Interviewer: The target is the HTH marR-type domain-containing protein from the Terrabacteria group, and the binder is a small helical protein.

Target sequence: MAELSKANTRRPGHLRLEGEVVGLSFRMQARLEAQFTELAAQCGLSAVQAKVLLQLPAGGATTMQALAGQLQYDASNLTGVVDRLESMGAVRRQPHPEDRRVKRVELTDDGRRMREAFWEKLTNRSGPLGRLNSRELISLRALLATAMRDPAG

Starting design: SKFTKKELEDVTLRIKILSQMKEEIQETLKKKKPSEFNFYELSAVKGFKDLFEELGELFGEERIMTLESEDLKEQYRGLKKFYKELKKLFS

In silico complex, binder last:
Amino acid sequence: MAELSKANTRRPGHLRLEGEVVGLSFRMQARLEAQFTELAAQCGLSAVQAKVLLQLPAGGATTMQALAGQLQYDASNLTGVVDRLESMGAVRRQPHPEDRRVKRVELTDDGRRMREAFWEKLTNRSGPLGRLNSRELISLRALLATAMRDPAG
Amino acid sequence: SKFTKKELEDVTLRIKILSQMKEEIQETLKKKKPSEFNFYELSAVKGFKDLFEELGELFGEERIMTLESEDLKEQYRGLKKFYKELKKLFS
Repeated sequence: MAELSKANTRRPGHLRLEGEVVGLSFRMQARLEAQFTELAAQCGLSAVQAKVLLQLPAGGATTMQALAGQLQYDASNLTGVVDRLESMGAVRRQPHPEDRRVKRVELTDDGRRMREAFWEKLTNRSGPLGRLNSRELISLRALLATAMRDPAG
Repeated sequence: SKFTKKELEDVTLRIKILSQMKEEIQETLKKKKPSEFNFYELSAVKGFKDLFEELGELFGEERIMTLESEDLKEQYRGLKKFYKELKKLFS
């Protein structure tokens, strides 16, 4: 599956451009992370708290173990985050119907509103992608989707 | 009613991005029920619906169906079908 790379070898301009785009991608990711953290703080949230709100399912509850796995966190790191969100009224814990020792986490209506408000700030043209017009964003999405596609075979 | 060069490029790009979004959402639907979607996934569904509606507002379905490319017209029909499906699933 690397055969297209080999067939397209020895184009120095292409290779320099790929390196330039790699560098820009790392810098863009860092700026997006900084923006995410700043906007979460404006909503009274840590970055991790905001990530939890975005990850929780639209309806129903999920287990702490599943949530930790989805976020790639240790479950011990997640307990305090969920405690804080619960104290803010954003989530609630419920016993698992089949095992009361297992706790499940579910968004409250207030949590859904907090999540929506945060997302609106994140996508309200205030960050680095806000400099792009609609056509440019559409083009960028298409290129990113192409680049992120799993290789065939 | 004929597409200018710029309009043809625009409608082609928009159909391409909607087709990519459709494929991504369909992959998620193979793994999860709508109630299990996280916010990123729900945002993608809303984004598809909004962009499909915008496509119709900008060009008009009847005008889109005058495109010379049979492939683009077939892709558009698939997008319209999927749009209706998403409205039912996420209503």

Every structure here is computed, and every change in binding is a model's forecast, not a laboratory observation. The first edit is Glu23Asp. What does Glu23 do beforehand?

Designer: It sits on the binder's first helix and forms a salt bridge with the target's Arg149. With Asp23, computed binding stays about level, so the best design so far is still the starting one. The shorter acid has no lasting contact with the target. Probably the lost salt bridge contributes little to the modelled interface.

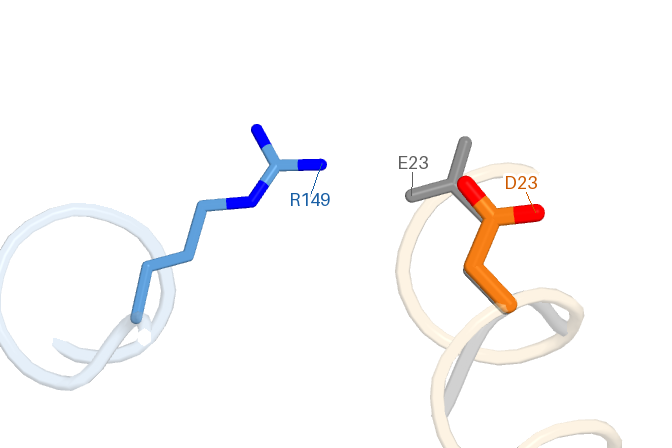
Close-up of Glu23Asp, with the old side chain in gray, the new one in orange and the target's Arg149 in blue. The close-ups each come from a single predicted structure, whose polar contacts are dashed; the text goes by what most predictions agree on, which may be fewer bonds.

Interviewer: Next is Glu24Trp, one position along. What does the glutamate touch?

Designer: Glu24 makes a salt bridge with the target's Arg141. Replacing it with tryptophan gives a poorer predicted binder, and the edit is dropped. Trp24 finds no steady partner on the target. A likely reason is charge: the glutamate's negative charge suits an arginine, and a neutral aromatic ring cannot replace it.

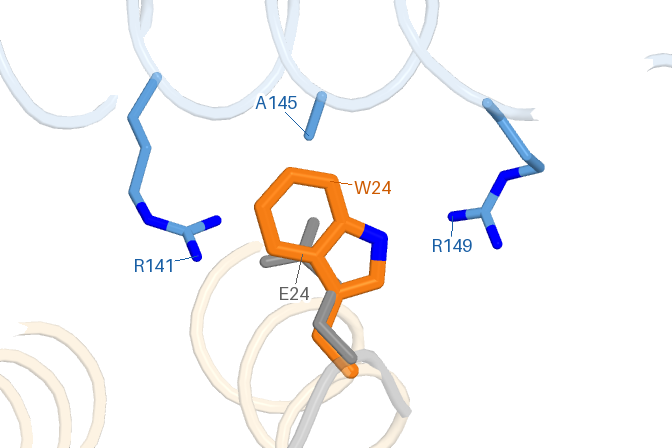
Close-up of Glu24Trp with the target's Arg141, Ala145 and Arg149.

Interviewer: Then Phe37Val, in the loop before the second helix. What is Phe37's role?

Designer: Its listed contact is through the backbone, a hydrogen bond to the backbone of the target's Ala58. The modelled interaction is neither clearly stronger nor weaker with valine, so Phe37 stays. Val37 keeps that hydrogen bond, although the binder's Leu42 no longer rests against Ala58. The side chain at 37 may matter less than the backbone here.

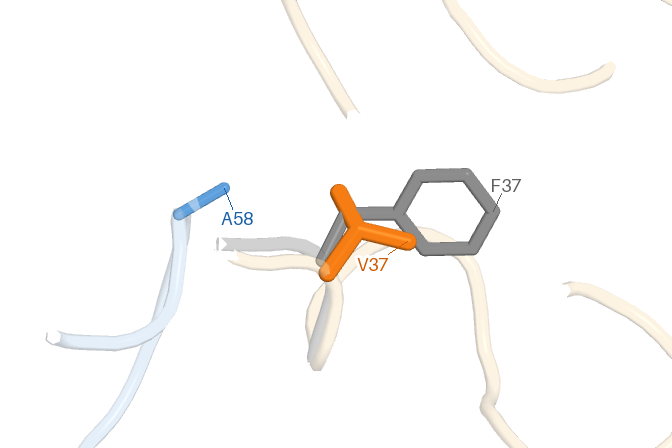
Close-up of Phe37Val with the target's Ala58.

Interviewer: The next design joins two edits, Gln20Val/Phe37Glu. What do the old residues do?

Designer: Gln20, on the first helix, lightly touches the target's Arg141, Ala142, Ala145, Thr146 and Arg149. Phe37 offers its backbone hydrogen bond to Ala58. Together the edits are expected to reduce affinity, and neither is kept. Val20 brushes only Ala145 and Arg149, Glu37 retains the backbone bond, and the binder's Leu13 loses its contact with the target's Ser139. Valine's lack of polarity may suit this mixed surface less well, but the pair cannot show which edit is to blame.

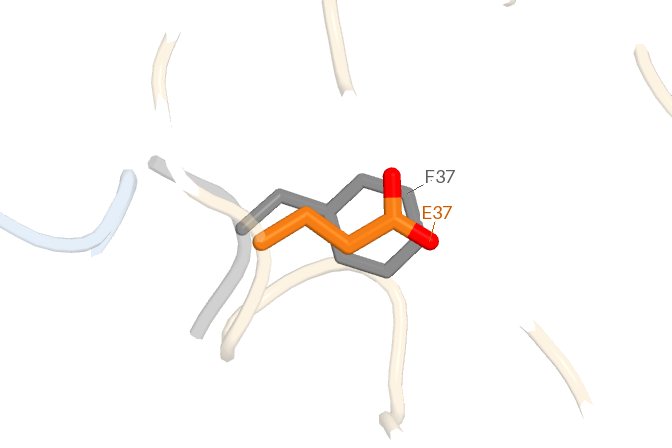
Close-up of Phe37Glu, where no target residue is near enough to be drawn.

Interviewer: Now Met21Trp, back on the first helix. What does the methionine meet?

Designer: Met21 lies against the target's Arg141. The modelled interface holds steady with tryptophan, and the best design so far keeps Met21. The larger ring also lies against Arg141. Both side chains can cover the arginine, so the extra size seems to bring little.

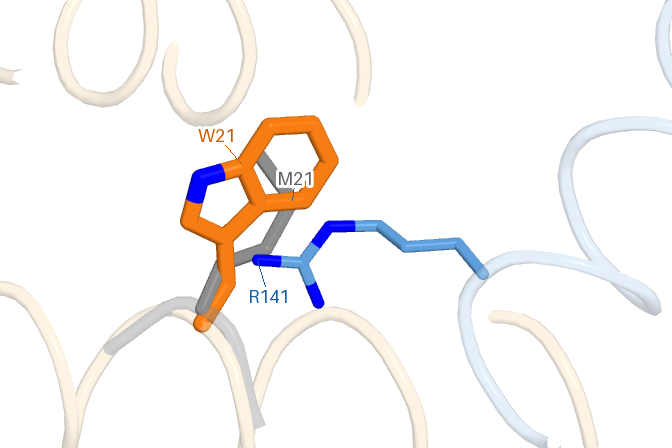
Close-up of Met21Trp with the target's Arg141.

Interviewer: Next comes Arg14Pro. Where does Arg14 reach?

Designer: It is on the first helix, resting against the target's Ile138. Computed binding is about the same with proline, and Arg14 remains in place. Pro14 has no steady target contact, Leu13 loses its hold on Ser139, and the binder's Lys6 ends up near the target's Arg135, positive beside positive. Since those losses cost little overall, the arginine's contact is probably a minor one.

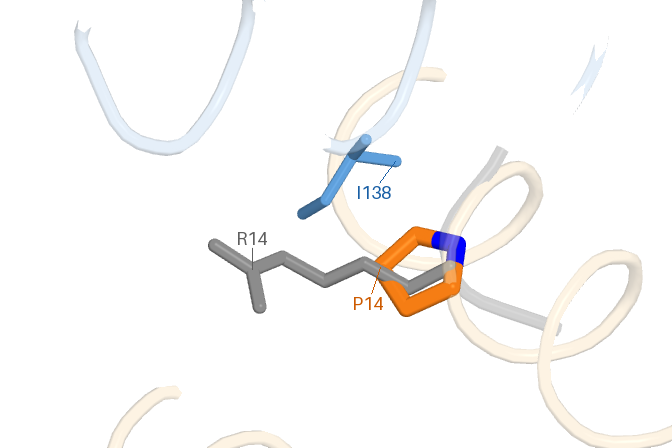
Close-up of Arg14Pro with the target's Ile138.

Interviewer: The following design changes both helices, Arg14Tyr/Tyr40Leu. What is at stake?

Designer: Arg14 rests against Ile138, while Tyr40, on the second helix, sits against the target's Leu54 and Trp119. The pair is predicted to bind about as well as before, so neither edit is adopted. Tyr14 and Leu40 keep the same target neighbors. Elsewhere, Ser35 loses its backbone hydrogen bond to Ala58, Ser43 leaves Trp119, and Lys6 again sits near Arg135. Perhaps leucine is greasy enough to serve beside Leu54 and Trp119, though paired edits could mask each other.

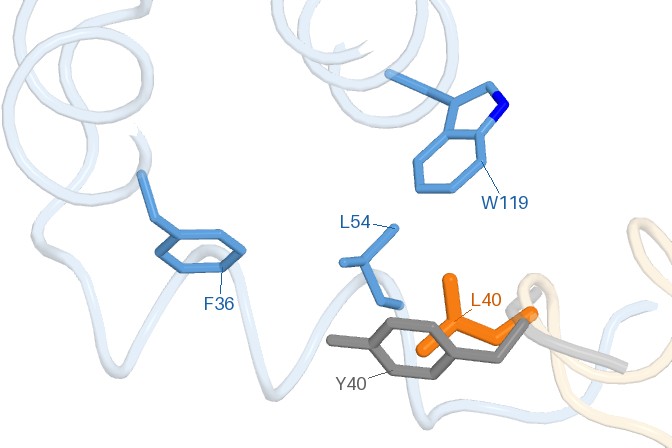
Close-up of Tyr40Leu with the target's Phe36, Leu54 and Trp119.

Interviewer: Then Ser35Gly, in the loop. What does Ser35 contribute?

Designer: Its backbone hydrogen-bonds to the backbones of the target's Ala58 and Gly59. The edit leaves the modelled interaction at much the same strength, and Ser35 is retained. Gly35 keeps the bond to Gly59 but not the one to Ala58. The serine side chain has no listed role, which may be why removing it matters little.

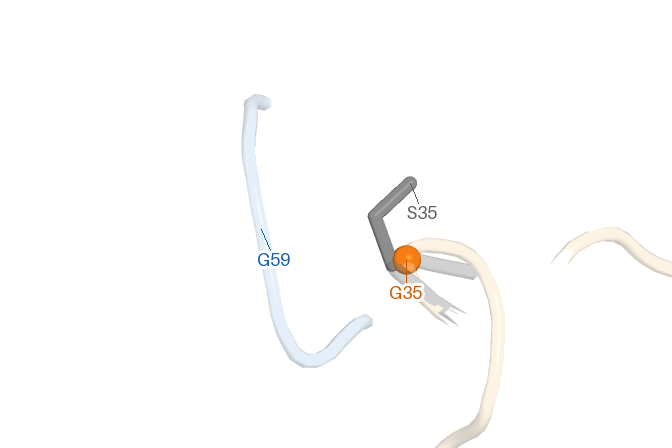
Close-up of Ser35Gly with the target's Gly59.

Interviewer: Next is Ile17Ser, in the middle of the first helix. What does the isoleucine cover?

Designer: It rests against the target's Ile138, Arg141 and Ala142. With serine there, the modelled interface improves, and Ser17 becomes part of the best design so far. Ser17 itself only grazes Ile138 and Arg141, while the binder's Gln20 now sits against Ala145. The smaller side chain may leave room for Gln20 to settle, but the contacts alone do not fully explain a gain that comes with less coverage.

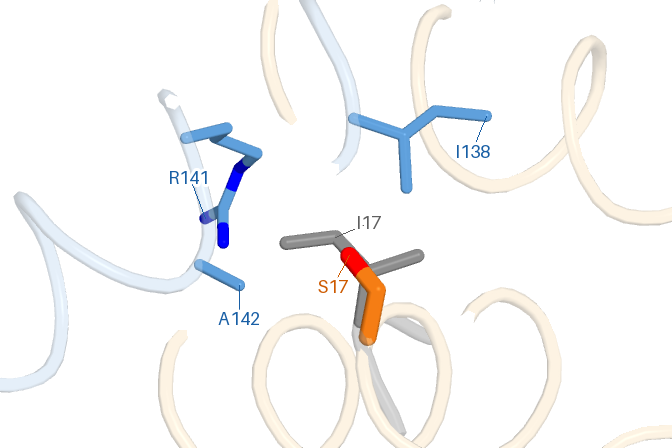
Close-up of Ile17Ser with the target's Ile138, Arg141 and Ala142.

Interviewer: With Ser17 in place, the next design is Leu13Met/Ser17Gly. What do those two touch?

Designer: Leu13 rests against Ile138, and Ser17 lightly touches Ile138 and Arg141. The double edit makes a poorer predicted binder, so Leu13 and Ser17 both stay. Met13 has only light contact with Arg135, Ile138 and Ser139, and Gly17 only with Ile138. The binder's Glu54 gains a hydrogen bond to the target's Ser134, but Gln20 loses its contact with Ala145 and its hydrogen bond to Thr146. The weakened Gln20 contacts may explain the drop; which edit causes it is unresolved.

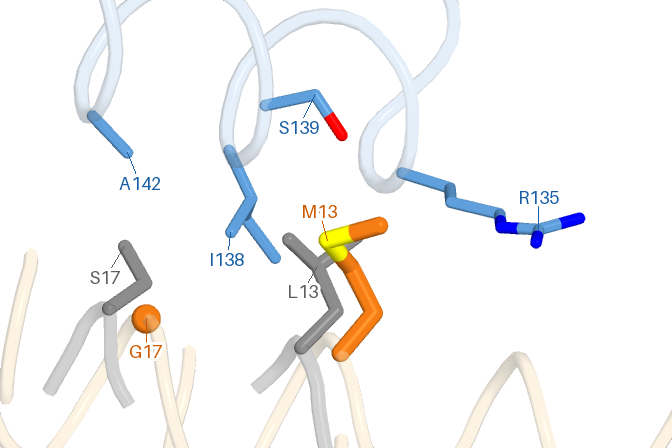
Close-up of Leu13Met/Ser17Gly with the target's Arg135, Ile138, Ser139 and Ala142.

Interviewer: Now Phe37Tyr/Tyr40Phe, which swaps the two aromatic residues. What does each do first?

Designer: Phe37 supplies the backbone hydrogen bond to Ala58, and Tyr40 sits against Leu54 and Trp119. Computed binding barely moves, and the swap is not taken up. Tyr37 keeps the backbone bond, and Phe40 keeps both neighbors. Both positions remain aromatic, which probably accounts for the small effect.

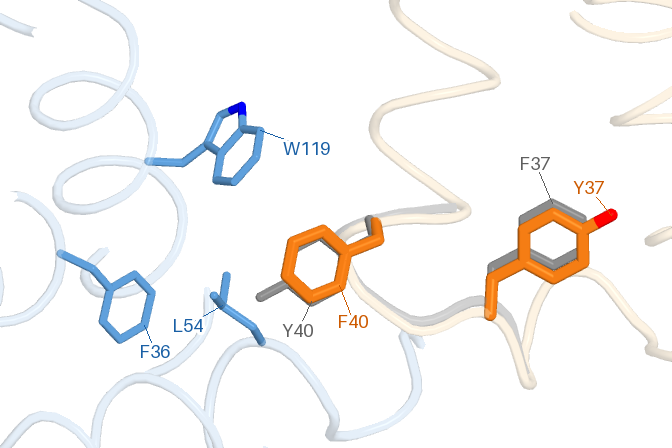
Close-up of Phe37Tyr/Tyr40Phe with the target's Phe36, Leu54 and Trp119.

Interviewer: Position 35 returns with Ser35Glu. Is the serine still doing the same job?

Designer: Yes, it still hydrogen-bonds through its backbone to Ala58 and Gly59. The predicted affinity is roughly unchanged with glutamate, and the best design so far keeps its serine. Glu35 makes the same backbone bonds. As with glycine, the side chain seems to matter less than the backbone.

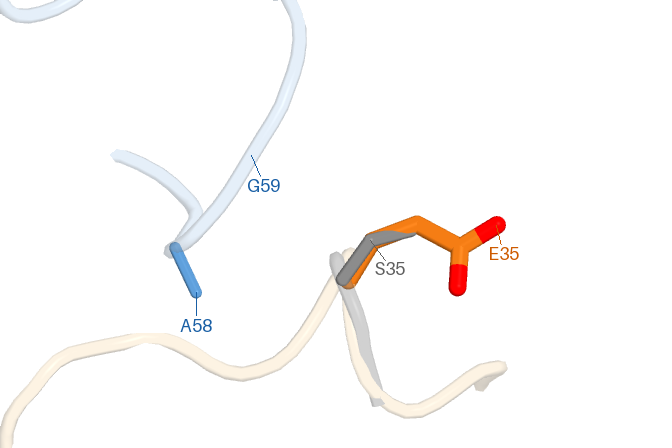
Close-up of Ser35Glu with the target's Ala58 and Gly59.

Interviewer: Then Glu24Asp. What does Glu24 hold at this stage?

Designer: It holds its salt bridge with the target's Arg141. The modelled interaction gets weaker with aspartate, so Glu24 stays. Asp24 still forms the salt bridge, but Gln20 loses its contact with Ala145. Charge alone therefore seems not to be enough; the longer acid may fit this spot better than the shorter one.

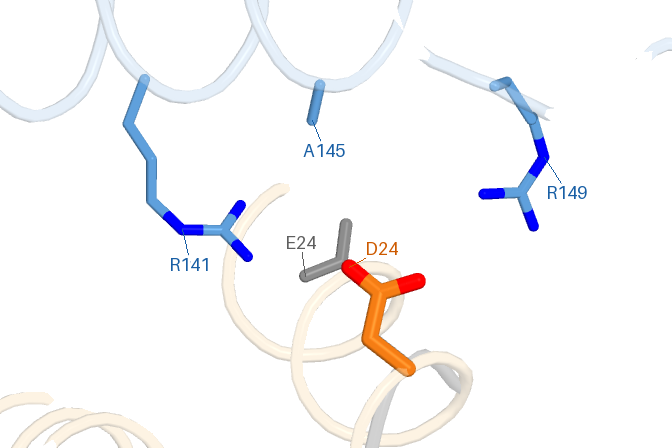
Close-up of Glu24Asp with the target's Arg141, Ala145 and Arg149.

Interviewer: The next pair is Asp10Pro/Glu36Val. What do these residues touch?

Designer: Only a little. Asp10, on the first helix, brushes the target's Arg135, and Glu36, in the loop, brushes Pro57. The modelled interface deteriorates, and both edits are rejected. Pro10 has no steady contact, Val36 grazes Pro57 and Ala58, and Ser35 loses its backbone bond to Ala58. Losing a negative charge near Arg135 may contribute, but the two edits cannot be separated.

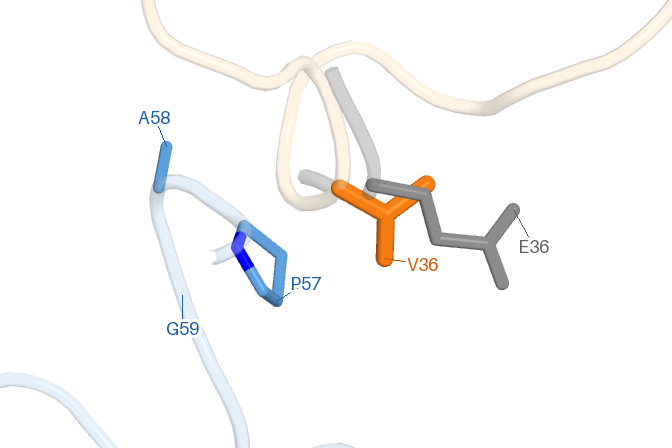
Close-up of Glu36Val with the target's Pro57, Ala58 and Gly59.

Interviewer: Next is Asn38Gln, at the end of the loop. What does the asparagine meet?

Designer: Asn38 rests against the target's Gln55. Lengthening it to glutamine is expected to reduce affinity, so Asn38 is kept. Gln38 only skims Gln55, Leu56, Pro57 and Gln70. Nearby, Ser35 loses its backbone bond to Ala58, and Phe39 loses its own to Leu54. Asp10 gains a salt bridge with Arg135, which evidently does not compensate. The amide is the same, so the extra length is the likely problem.

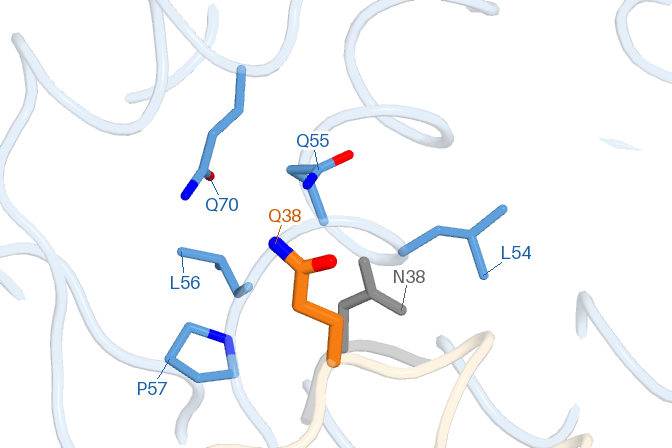
Close-up of Asn38Gln with the target's Leu54, Gln55, Leu56, Pro57 and Gln70.

Interviewer: Then Leu42Ile, on the second helix. What does Leu42 touch?

Designer: It sits against the target's Ala58. Isoleucine gives a predicted binder of about equal quality, and Leu42 remains. Ile42 also sits against Ala58, and Asp10 forms a salt bridge with Arg135. The two side chains are similarly sized and equally greasy, which fits the flat result.

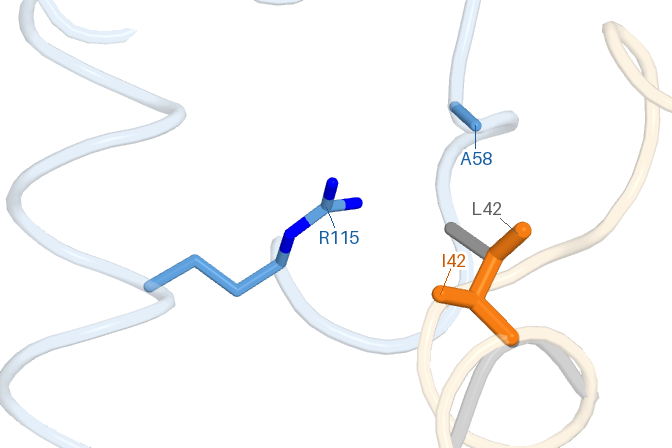
Close-up of Leu42Ile with the target's Ala58 and Arg115.

Interviewer: The next design is Ser35Lys/Phe39Met. What are the old contacts?

Designer: Ser35 has its backbone bonds to Ala58 and Gly59. Phe39, at the start of the second helix, has a backbone hydrogen bond to Leu54, and its ring sits against Leu54, Arg115, Glu116 and Trp119. Computed binding goes up, and both edits enter the best design so far. Lys35 and Met39 keep all the backbone bonds. Met39 still covers Leu54, Arg115 and Trp119 but leaves Glu116, and Leu42 loses Ala58. Methionine's flexible, greasy chain may suit this patch, but the gain belongs to the pair, and the contacts do not explain it.

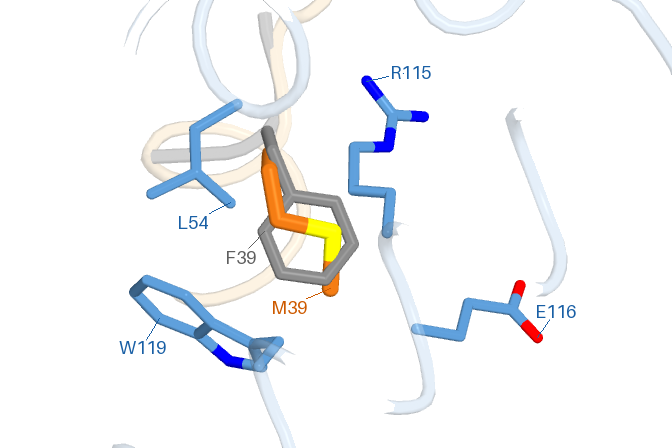
Close-up of Phe39Met with the target's Leu54, Arg115, Glu116 and Trp119.

Interviewer: Now Leu51Ile, further along the second helix. What is Leu51 near?

Designer: It rests against the target's Ile138. With isoleucine the design is a better predicted binder, and Ile51 is carried forward. Ile51 touches the same target residue. The two side chains have the same size and polarity and differ in shape, so a better fit is possible, but the contacts do not show one.

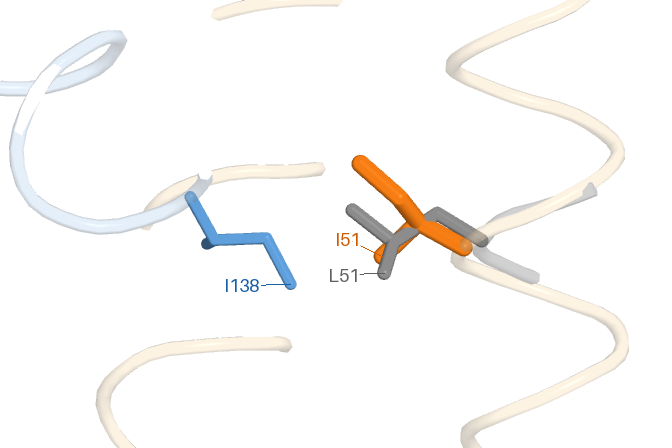
Close-up of Leu51Ile with the target's Ile138.

Interviewer: That completes the edits. Which design is the overall best?

Designer: The one carrying Ile17Ser, Ser35Lys, Phe39Met and Leu51Ile.

Final design: SKFTKKELEDVTLRIKSLSQMKEEIQETLKKKKPKEFNMYELSAVKGFKDIFEELGELFGEERIMTLESEDLKEQYRGLKKFYKELKKLFS

It is predicted to be a far better binder than the starting design, and the model is confident of the interface. Whether it binds in reality is unknown.

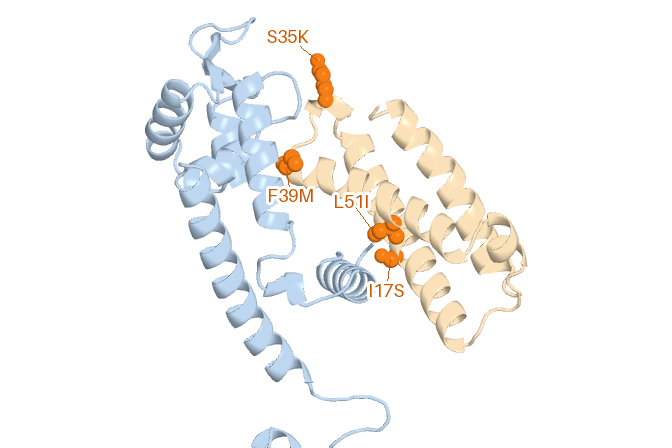
The whole final complex, with the target in pale blue, the binder in pale orange and the side chains that differ from the start as orange spheres.

Interviewer: What does this target want from a binder, then?

Designer: On the first helix, the predictions favor glutamate at 24, facing the target's Arg141; both tryptophan and the shorter aspartate do worse. They favor small, polar serine over isoleucine at 17. Leu13 and Gln20 look worth keeping, since Gln20 hydrogen-bonds to Thr146 and to the backbone of Ala142, but their replacements were tried only alongside other edits. Positions 14, 21 and 23 are more forgiving.

In the loop, the backbone bonds of 35 and 37 to Ala58 and Gly59 recur throughout. Glycine and glutamate at 35 change little, as does valine at 37; lysine at 35 is favored only together with Met39. Asn38 should not be lengthened to glutamine.

On the second helix, greasy side chains at 39 and 40 suit Leu54 and Trp119. Methionine at 39 is favored, with the same doubt about its partner, while tyrosine, leucine and phenylalanine at 40 look comparable in the pairs tried. Leucine and isoleucine are interchangeable at 42, but isoleucine is favored at 51, against Ile138.

The predictions advise against losing or shortening the acid at 24, and against assuming that more coverage means stronger binding: serine at 17 touches less than isoleucine, yet scores as the better choice. Also best avoided are the pairs Gln20Val/Phe37Glu, Leu13Met/Ser17Gly and Asp10Pro/Glu36Val, although none reveals which of its edits does the harm.